The target was a ParB/Sulfiredoxin domain-containing protein from Microbacteriaceae.

Target sequence: MLWHPDPAAHDYDAAASYLALTIRAKDARRIADRLRAAKSTSFKAKDILRASALPLLPRDNPDVAKQLGRIAVGEPLSPCLIVRGDLAGGRPAQIADGYHRVCASNYIDEDADIPVRIVGL

Starting nanobody, numbered sequentially along the chain: QVQLVESGGGLVQAGDSLRLSCAASGLTFSNSNSGWFRQAPGREREFVASIDRSGKTLYGTDSVKGRFAISRDNAKNTMYLQMNSLKPEDTAVYYCAAAVFYSPRSAKQYWGQGTQVTVSS

Modelled complex:
Amino acid sequence: MLWHPDPAAHDYDAAASYLALTIRAKDARRIADRLRAAKSTSFKAKDILRASALPLLPRDNPDVAKQLGRIAVGEPLSPCLIVRGDLAGGRPAQIADGYHRVCASNYIDEDADIPVRIVGL
Amino acid sequence: QVQLVESGGGLVQAGDSLRLSCAASGLTFSNSNSGWFRQAPGREREFVASIDRSGKTLYGTDSVKGRFAISRDNAKNTMYLQMNSLKPEDTAVYYCAAAVFYSPRSAKQYWGQGTQVTVSS
């Protein structure tokens, strides 16, 4: 699997739009700005899904299938954007951008290291 | 000059099997990621199956996994798709594709012209 070194500029806007469904728009924008400034790190695909309490979407999901096809022909994937969960408060991690790429990567290798940027709320 | 040429398509009945072939010139399948895509009328092209340089295989949908098998013959520089238990929804033009890596972060894609598979009830 090939990965771009950095998320695309519009990925941060997508993350803010996703987060604005559950938090105030001003706070969502602030988190997206912090993600843009965050260092790159990595997590295993399986661990991201578990920490996010999200299912592995089926291969038939059109967006997962699209990512699998991109991997097959050597198109690089964009790194994922994550908001850290709160174990004590029962809040799972949030995949603010890249859920389908996490699922596709899991089908390749559940232990695959996925490049991410991650910040707290 | 790279060429990928599909063959083996045709009209069959539901439940039948077909084997598609993709012969390559100008590239070597053992040094490439390669696979099959399909496109039904009015639909986007979808990923069917791939085989990477190490021989690891991947399938795009759960309904394809278990019915279709991708393989390659490195001596003949030919990739195959064995399609068993064919269903009408498998009706599509099937395309062979390959990705040749010219650096750790870059690949070039090559596509065949397609072969028609039609599955009648």

All structures and outcomes here were model-based predictions, and none was tested experimentally.

The first step swapped A to W at position 97 and S to L at position 106, both in CDR3, and this seemed to hurt predicted binding. W97 rested against the target's A72 and V73, where alanine had only grazed V73, while position 106 stayed marginal. However, the binder's D62 lost its salt bridge to the target's R59, so the bulky indole may have nudged the binder out of place. The starting design remained the baseline, the best so far.

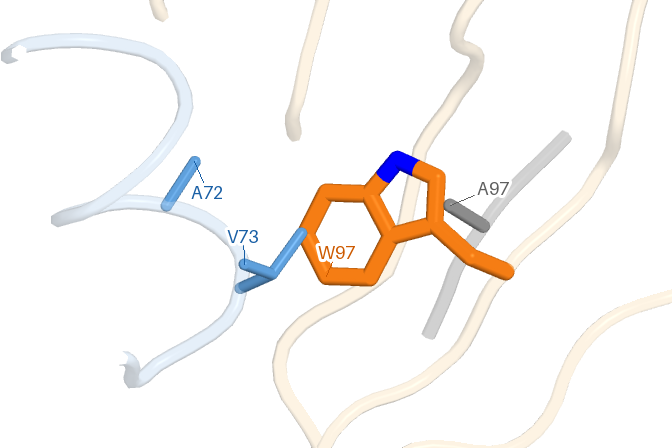
A to W at position 97 beside the target's A72 and V73, with the old side chain gray, the new one orange and target residues blue. Here and below, any dashes link polar atoms that lie close in one sampled model; some don't hold up in repeat predictions, and the text doesn't count them.

Bearing L to V at position 58, P to T at position 104 and S to E at position 106, the binder was predicted to bind much more strongly. In CDR2, the shorter V58 kept leucine's hydrophobic contacts with the target's L68 and I108. Both CDR3 positions still only brushed the target's L2. These contacts did not explain the gain, and no swap could be credited alone. All three entered the baseline.

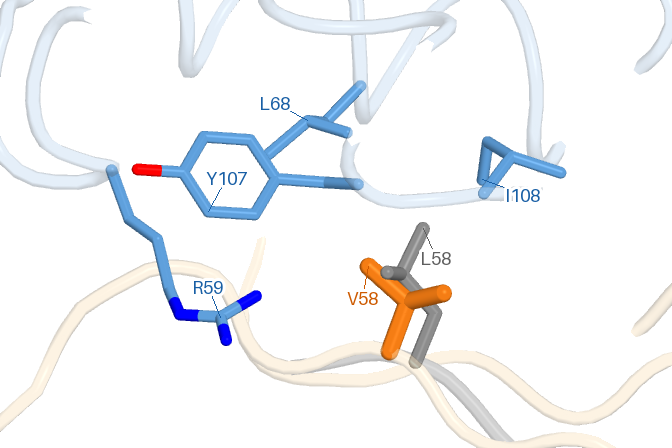
L to V at position 58, with the target's R59, L68, Y107 and I108.

The variant with S to W at position 34, S to I at position 50 and K to V at position 56 lost a great deal of predicted affinity. I50 nestled against the target's I71, A72 and I108, but W34 in CDR1 found no lasting partner. V56 still touched I108, yet could not make lysine's hydrogen bond to its backbone. That loss, or the bulk at 34, may have outweighed the added packing. The swaps were dropped.

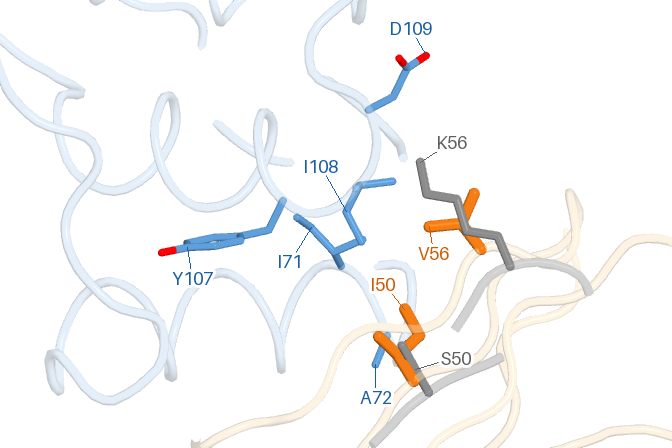
S to I at position 50 and K to V at position 56, near the target's I71, A72, Y107, I108 and D109.

With S to A at position 32 and R to K at position 105, the modelled interaction kept about the strength of the baseline. Position 32 had no regular contact in either form. R105 had skimmed the target's L2, W3, P5 and P76, and K105 skimmed only L2. Both swaps were conservative and peripheral, which probably explained the indifference. Neither was kept.

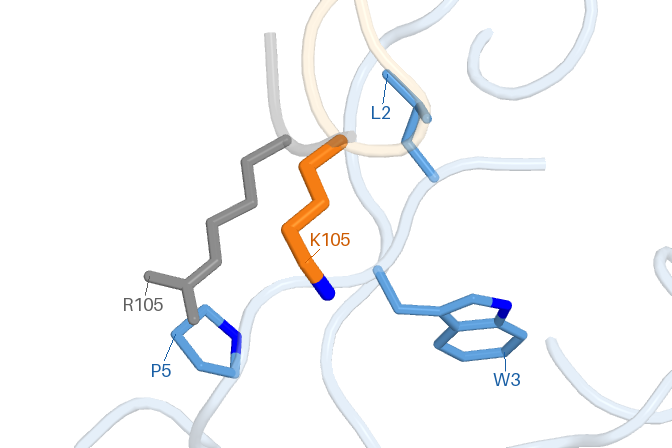
R to K at position 105, by the target's L2, W3 and P5.

Predicted affinity after V to K at position 58, A to T at position 99 and F to A at position 101 was sharply reduced. The binder took a different pose: K58 lay against the target's G74 and E75 instead of L68 and I108, and T99 left V73 to hydrogen-bond with the backbone of M1. A101 lost the ring's contacts with L2 and G74. Altering three nonpolar contacts together, one to a charge, plausibly undid the original fit. The baseline stood.

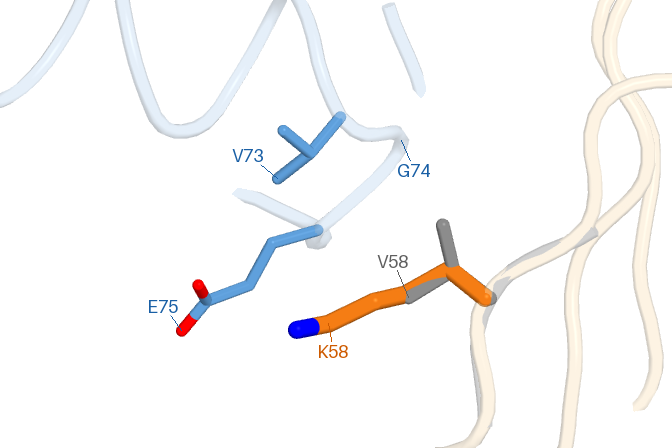
V to K at position 58, with the old binder laid onto the new pose by the target's V73, G74 and E75.

The next step swapped S to G at position 34, S to L at position 50 and K to R at position 56, and seemed to help predicted binding. L50 covered the target's A72 and I108, a nonpolar patch that serine had hardly reached. R56 traded the backbone hydrogen bond for a salt bridge with the target's D109. G34 made no stable contact but may have freed room, as the binder's N33 gained a hydrogen bond to the backbone of I71 and its F37 reached A72. All three were carried forward.

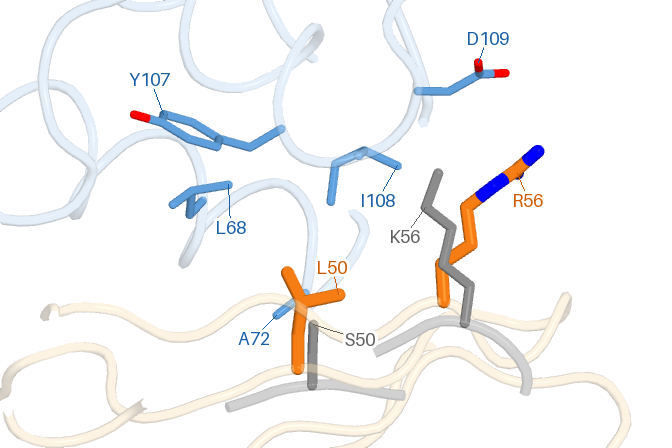
K to R at position 56 and S to L at position 50, with the target's L68, A72, Y107, I108 and D109.

Bearing L to I at position 50, A to F at position 99 and F to G at position 101, the binder was expected to bind far less strongly. No reliable pose emerged, so the new contacts were unknown. A99 had sat against the target's V73, where a phenyl ring may not have fitted, and glycine removed the side chain that had met L2. The variant was discarded.

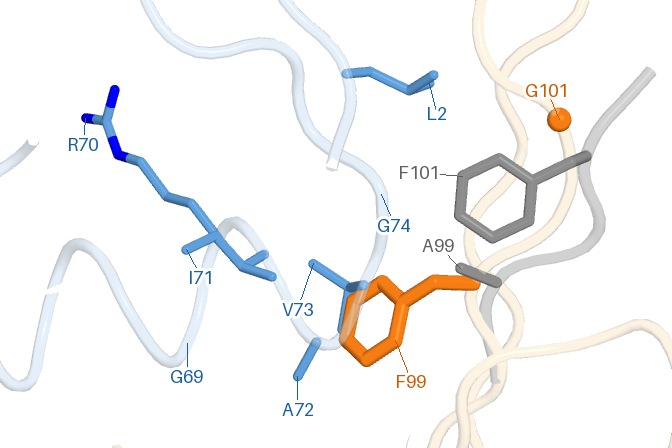
A to F at position 99 and F to G at position 101, laid onto the earlier design's pose near the target's L2 and G69 through G74.

The variant with R to H at position 56 and V to I at position 58 lost much of its computed affinity. Histidine, shorter and mostly neutral, gave up the salt bridge to the target's D109 and found no replacement. I58 met the same L68, Y107 and I108 as valine, but the binder's F37 lost A72. Either the missing charge or the extra bulk could have been responsible, and neither swap was retained.

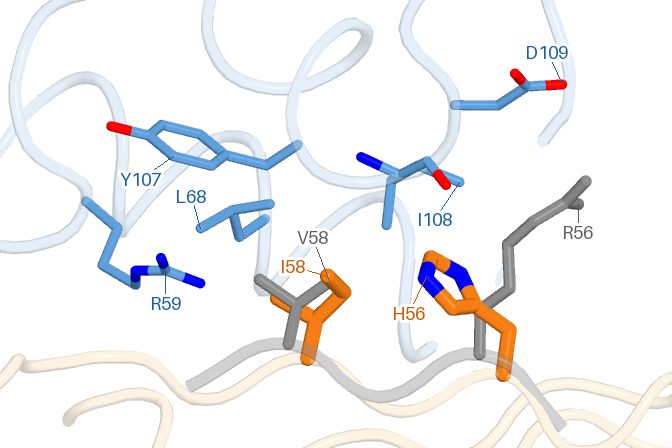
V to I at position 58 and R to H at position 56, with the target's R59, L68, Y107, I108 and D109.

With A to S at position 99, E to V at position 106 and Q to N at position 109, the predicted interaction fell far below the baseline. The binder could not be placed with confidence. Its A99 and Q109 had both leaned on the target's V73, with Q109 also hydrogen-bonding to E75. Serine added polarity beside a hydrophobic residue, and asparagine may have been too short to serve both partners. The baseline was unchanged.

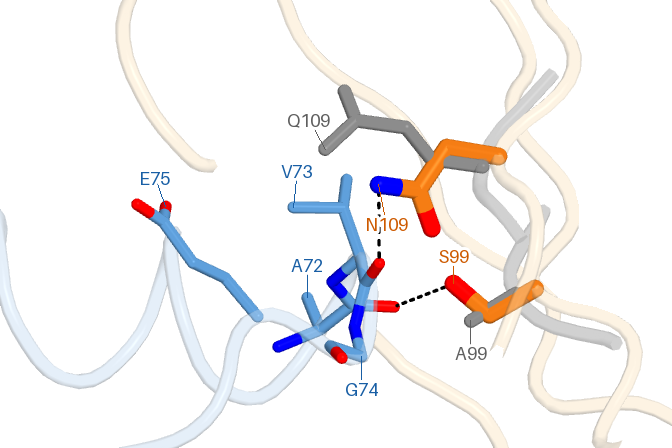
A to S at position 99 and Q to N at position 109, beside the target's A72, V73, G74 and E75.

Expected affinity after N to L at position 33, A to F at position 97 and E to W at position 106 was greatly reduced. Again there was no trustworthy pose. Leucine lacked the amide with which N33 could hydrogen-bond to the backbone of the target's I71. The two aromatics may also have crowded sites that had only grazed V73 and L2. None was kept.

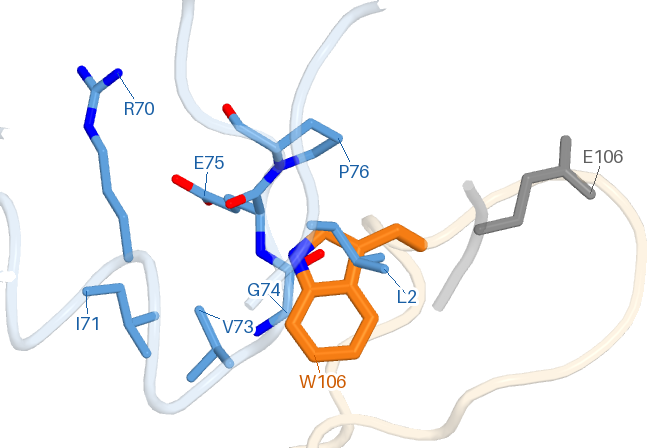
E to W at position 106, laid onto the earlier design's pose near the target's L2, R70, I71 and V73 through P76.

Swapping L to S at position 50, R to K at position 56 and V to L at position 58 seemed to hurt modelled binding. These were the starting residues. S50 hardly reached the target's A72, K56 made no salt bridge to D109, and L58 held L68 but not Y107 or I108. The hydrogen bonds from the binder's N33 and G60 also vanished, suggesting a generally looser fit. The baseline stayed.

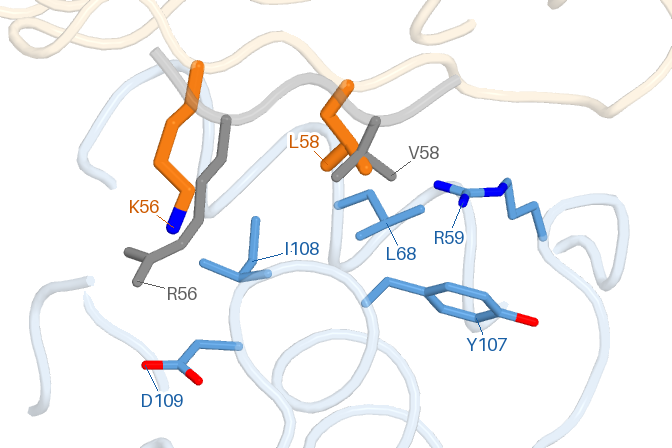
V to L at position 58 and R to K at position 56, near the target's R59, L68, Y107, I108 and D109.

Bearing R to K at position 56, V to L at position 58 and R to Y at position 105, the binder was predicted to bind much less strongly. K56 exchanged the salt bridge for a hydrogen bond to the backbone of the target's I108. L58 kept valine's partners, and Y105 lay on the target's P5 as arginine had. Yet the binder's L50 lost I108 and its F37 lost A72, perhaps because the longer residue at 58 displaced them. The swaps were set aside.

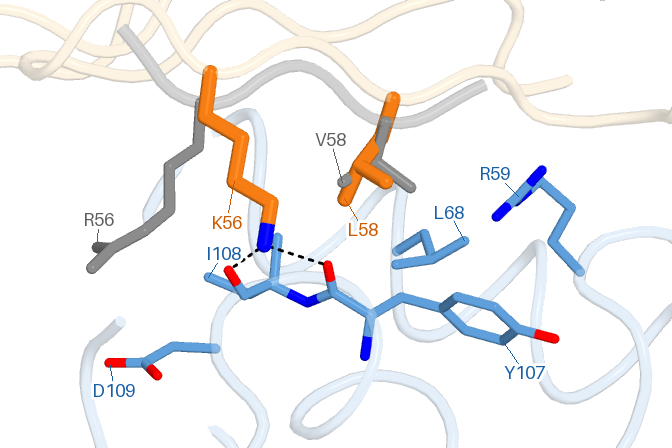
V to L at position 58 and R to K at position 56, with the target's R59, L68, Y107, I108 and D109.

The variant with R to N at position 56, V to L at position 58 and F to L at position 101 suffered a large loss of predicted affinity. Its pose was too uncertain to read. The swaps removed the charge facing the target's D109, added bulk by L68 and took the ring away from L2, but their effects could not be separated. It was not carried forward.

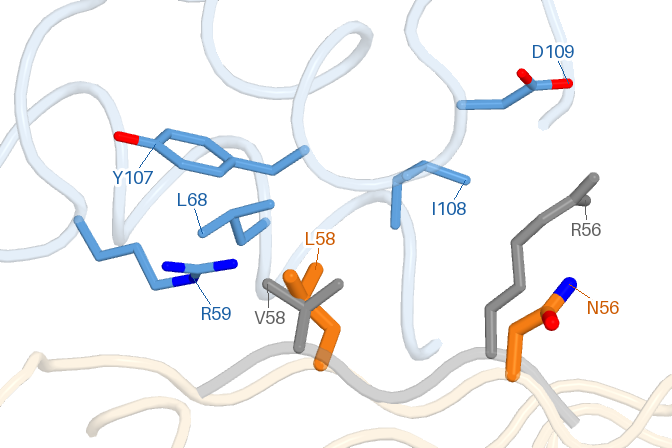
V to L at position 58 and R to N at position 56, by the target's R59, L68, Y107, I108 and D109.

With L to Y at position 50, R to Q at position 56 and V to L at position 58, the computed interaction was far weaker than the baseline's. Y50 still covered the target's A72 and I108, but L58 lost I108, and neutral Q56 bonded to that residue's backbone instead of pairing with D109. The binder's N33 hydrogen bond and D62 salt bridge both disappeared. Two enlarged neighbours may have pried the surfaces apart, and the baseline held.

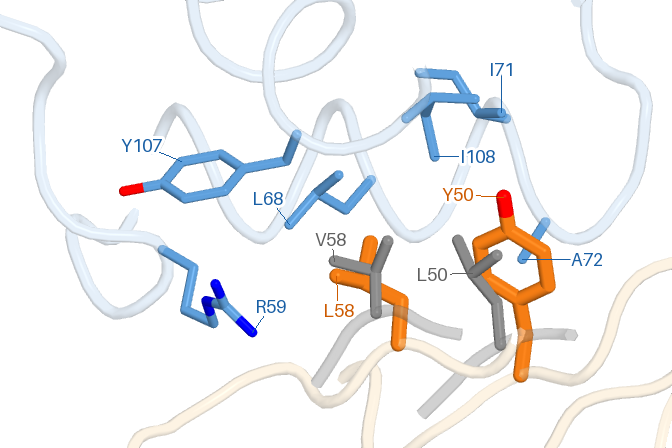
V to L at position 58 and L to Y at position 50, with the target's R59, L68, I71, A72, Y107 and I108.

Predicted affinity after D to N at position 52 and R to K at position 56 was improved. The contacts did not show why: N52 brushed the target's I108 as aspartate had, and K56 only grazed Y107 and I108, with no salt bridge. Removing a negative charge in the vicinity of the target's D109 may have helped. The bridge was evidently dispensable here, and both swaps joined the baseline.

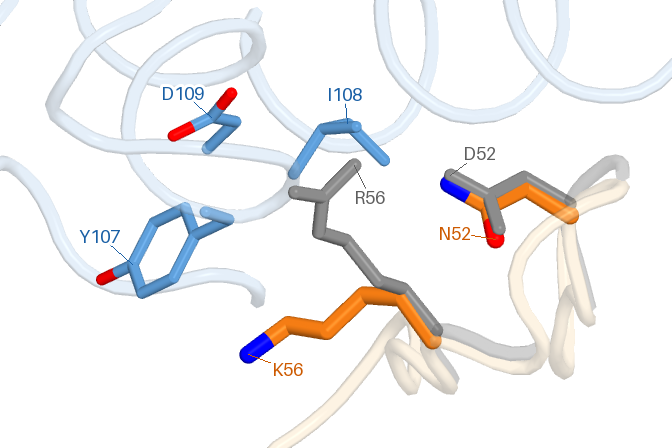
R to K at position 56 and D to N at position 52, near the target's Y107, I108 and D109.

A step swapping F to Y at position 101, T to I at position 104 and Q to S at position 109 seemed to hurt predicted binding. Y101 stayed on the target's L2, and position 104 remained marginal. S109 kept contact with V73 but lost glutamine's hydrogen bond to E75, the most visible cost and a likely consequence of its short reach. The swaps were dropped.

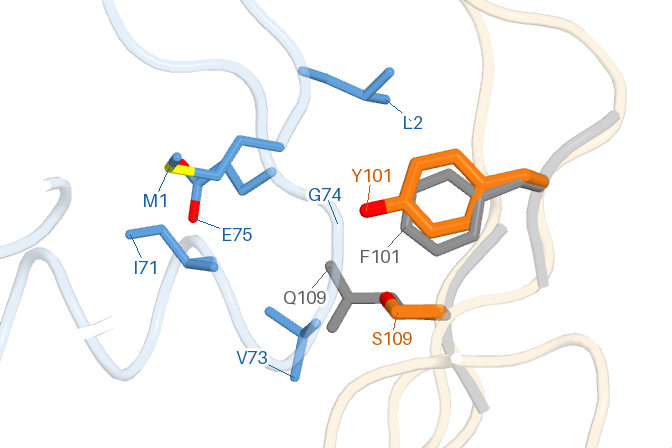
F to Y at position 101 and Q to S at position 109, with the target's M1, L2, I71, V73, G74 and E75.

Bearing L to Q at position 50, Y to F at position 59 and A to S at position 97, the binder was expected to bind far more weakly. No dependable pose was found. Y59 had bonded to the target's R59 through its backbone, which phenylalanine shares. Suspicion therefore fell more on the polar groups introduced where L50 had met A72 and I108, and where A97 had grazed V73. The baseline was retained.

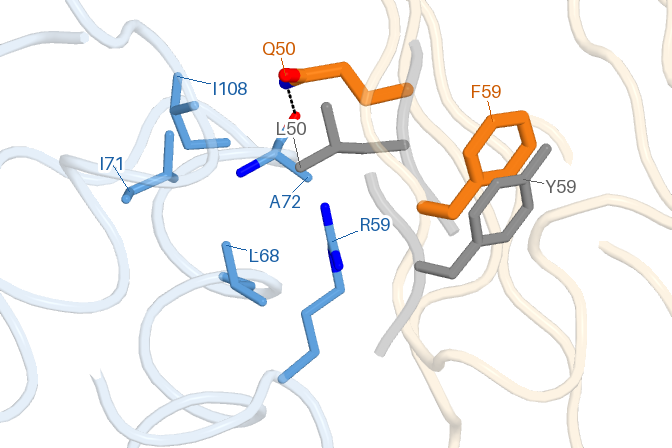
L to Q at position 50 and Y to F at position 59, by the target's R59, L68, I71, A72 and I108.

The variant with N to D at position 52 and R to S at position 105 lost predicted affinity. D52 no longer touched the target's I108, and S105 skimmed L2 and P76 rather than L2, W3 and P5. Such light contacts explained little, though the result fitted the idea that a negative charge at 52 was unwelcome. Neither swap was kept.

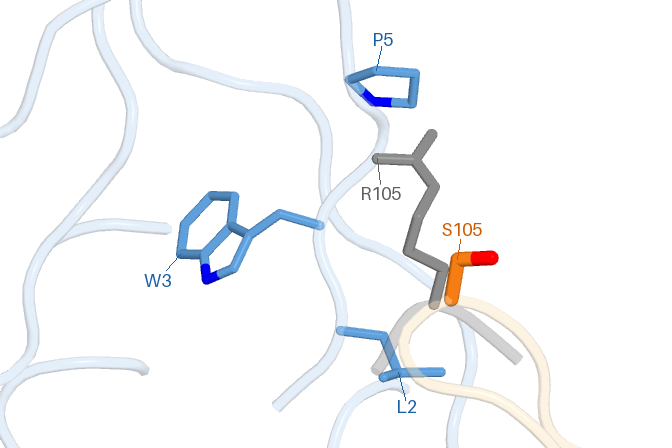
R to S at position 105, beside the target's L2, W3 and P5.

The best design was thus the baseline reached at the fifteenth step, with G34, L50, N52, V58, T104 and E106 as its changes. It had a confidently modelled interface and was predicted to bind far better than the start.

Its sequence: QVQLVESGGGLVQAGDSLRLSCAASGLTFSNSNGGWFRQAPGREREFVALINRSGKTVYGTDSVKGRFAISRDNAKNTMYLQMNSLKPEDTAVYYCAAAVFYSTREAKQYWGQGTQVTVSS

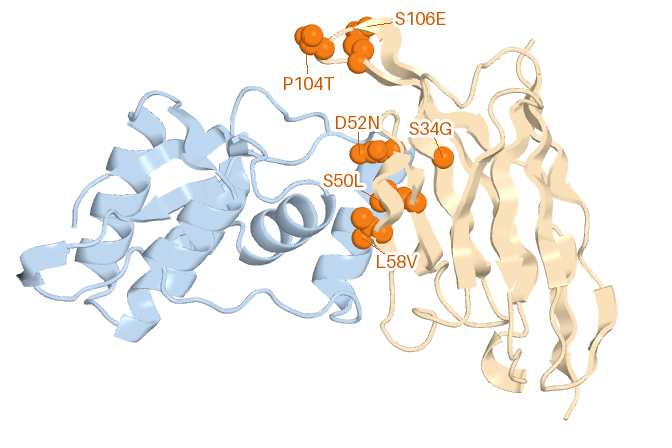
The final complex, with the target pale blue, the binder pale orange and side chains that differ from the start as orange spheres.

The predictions favored a close, largely hydrophobic fit over the target's helical residues L68, G69, A72, V73, Y107 and I108. The binder's framework aromatics F37, F47 and W111 covered the stretch from L68 to V73, while L50 and compact V58 extended the contact to Y107 and I108. In CDR3, they favored small A99 against V73, F101 against L2, A107 against G74, and Q109, long enough to hydrogen-bond with E75.

Polar contacts completed the preferred interface. The binder's N33 bonded to the backbone of the target's I71, its Y59 and G60 backbone met the target's R59 and D60, and its D62 paired with R59. The models also leaned toward a neutral residue at 52 and a positive one at 56, with no need for a salt bridge.

The predictions argued against bulk at binder positions 34, 97 and 99, anything larger than valine at 58, polar residues at 50 or 99, and shorter side chains at 101 or 109. Since every step combined swaps, these were inferences about each position. Extra contacts alone did not secure a predicted gain, especially when existing ones were lost elsewhere.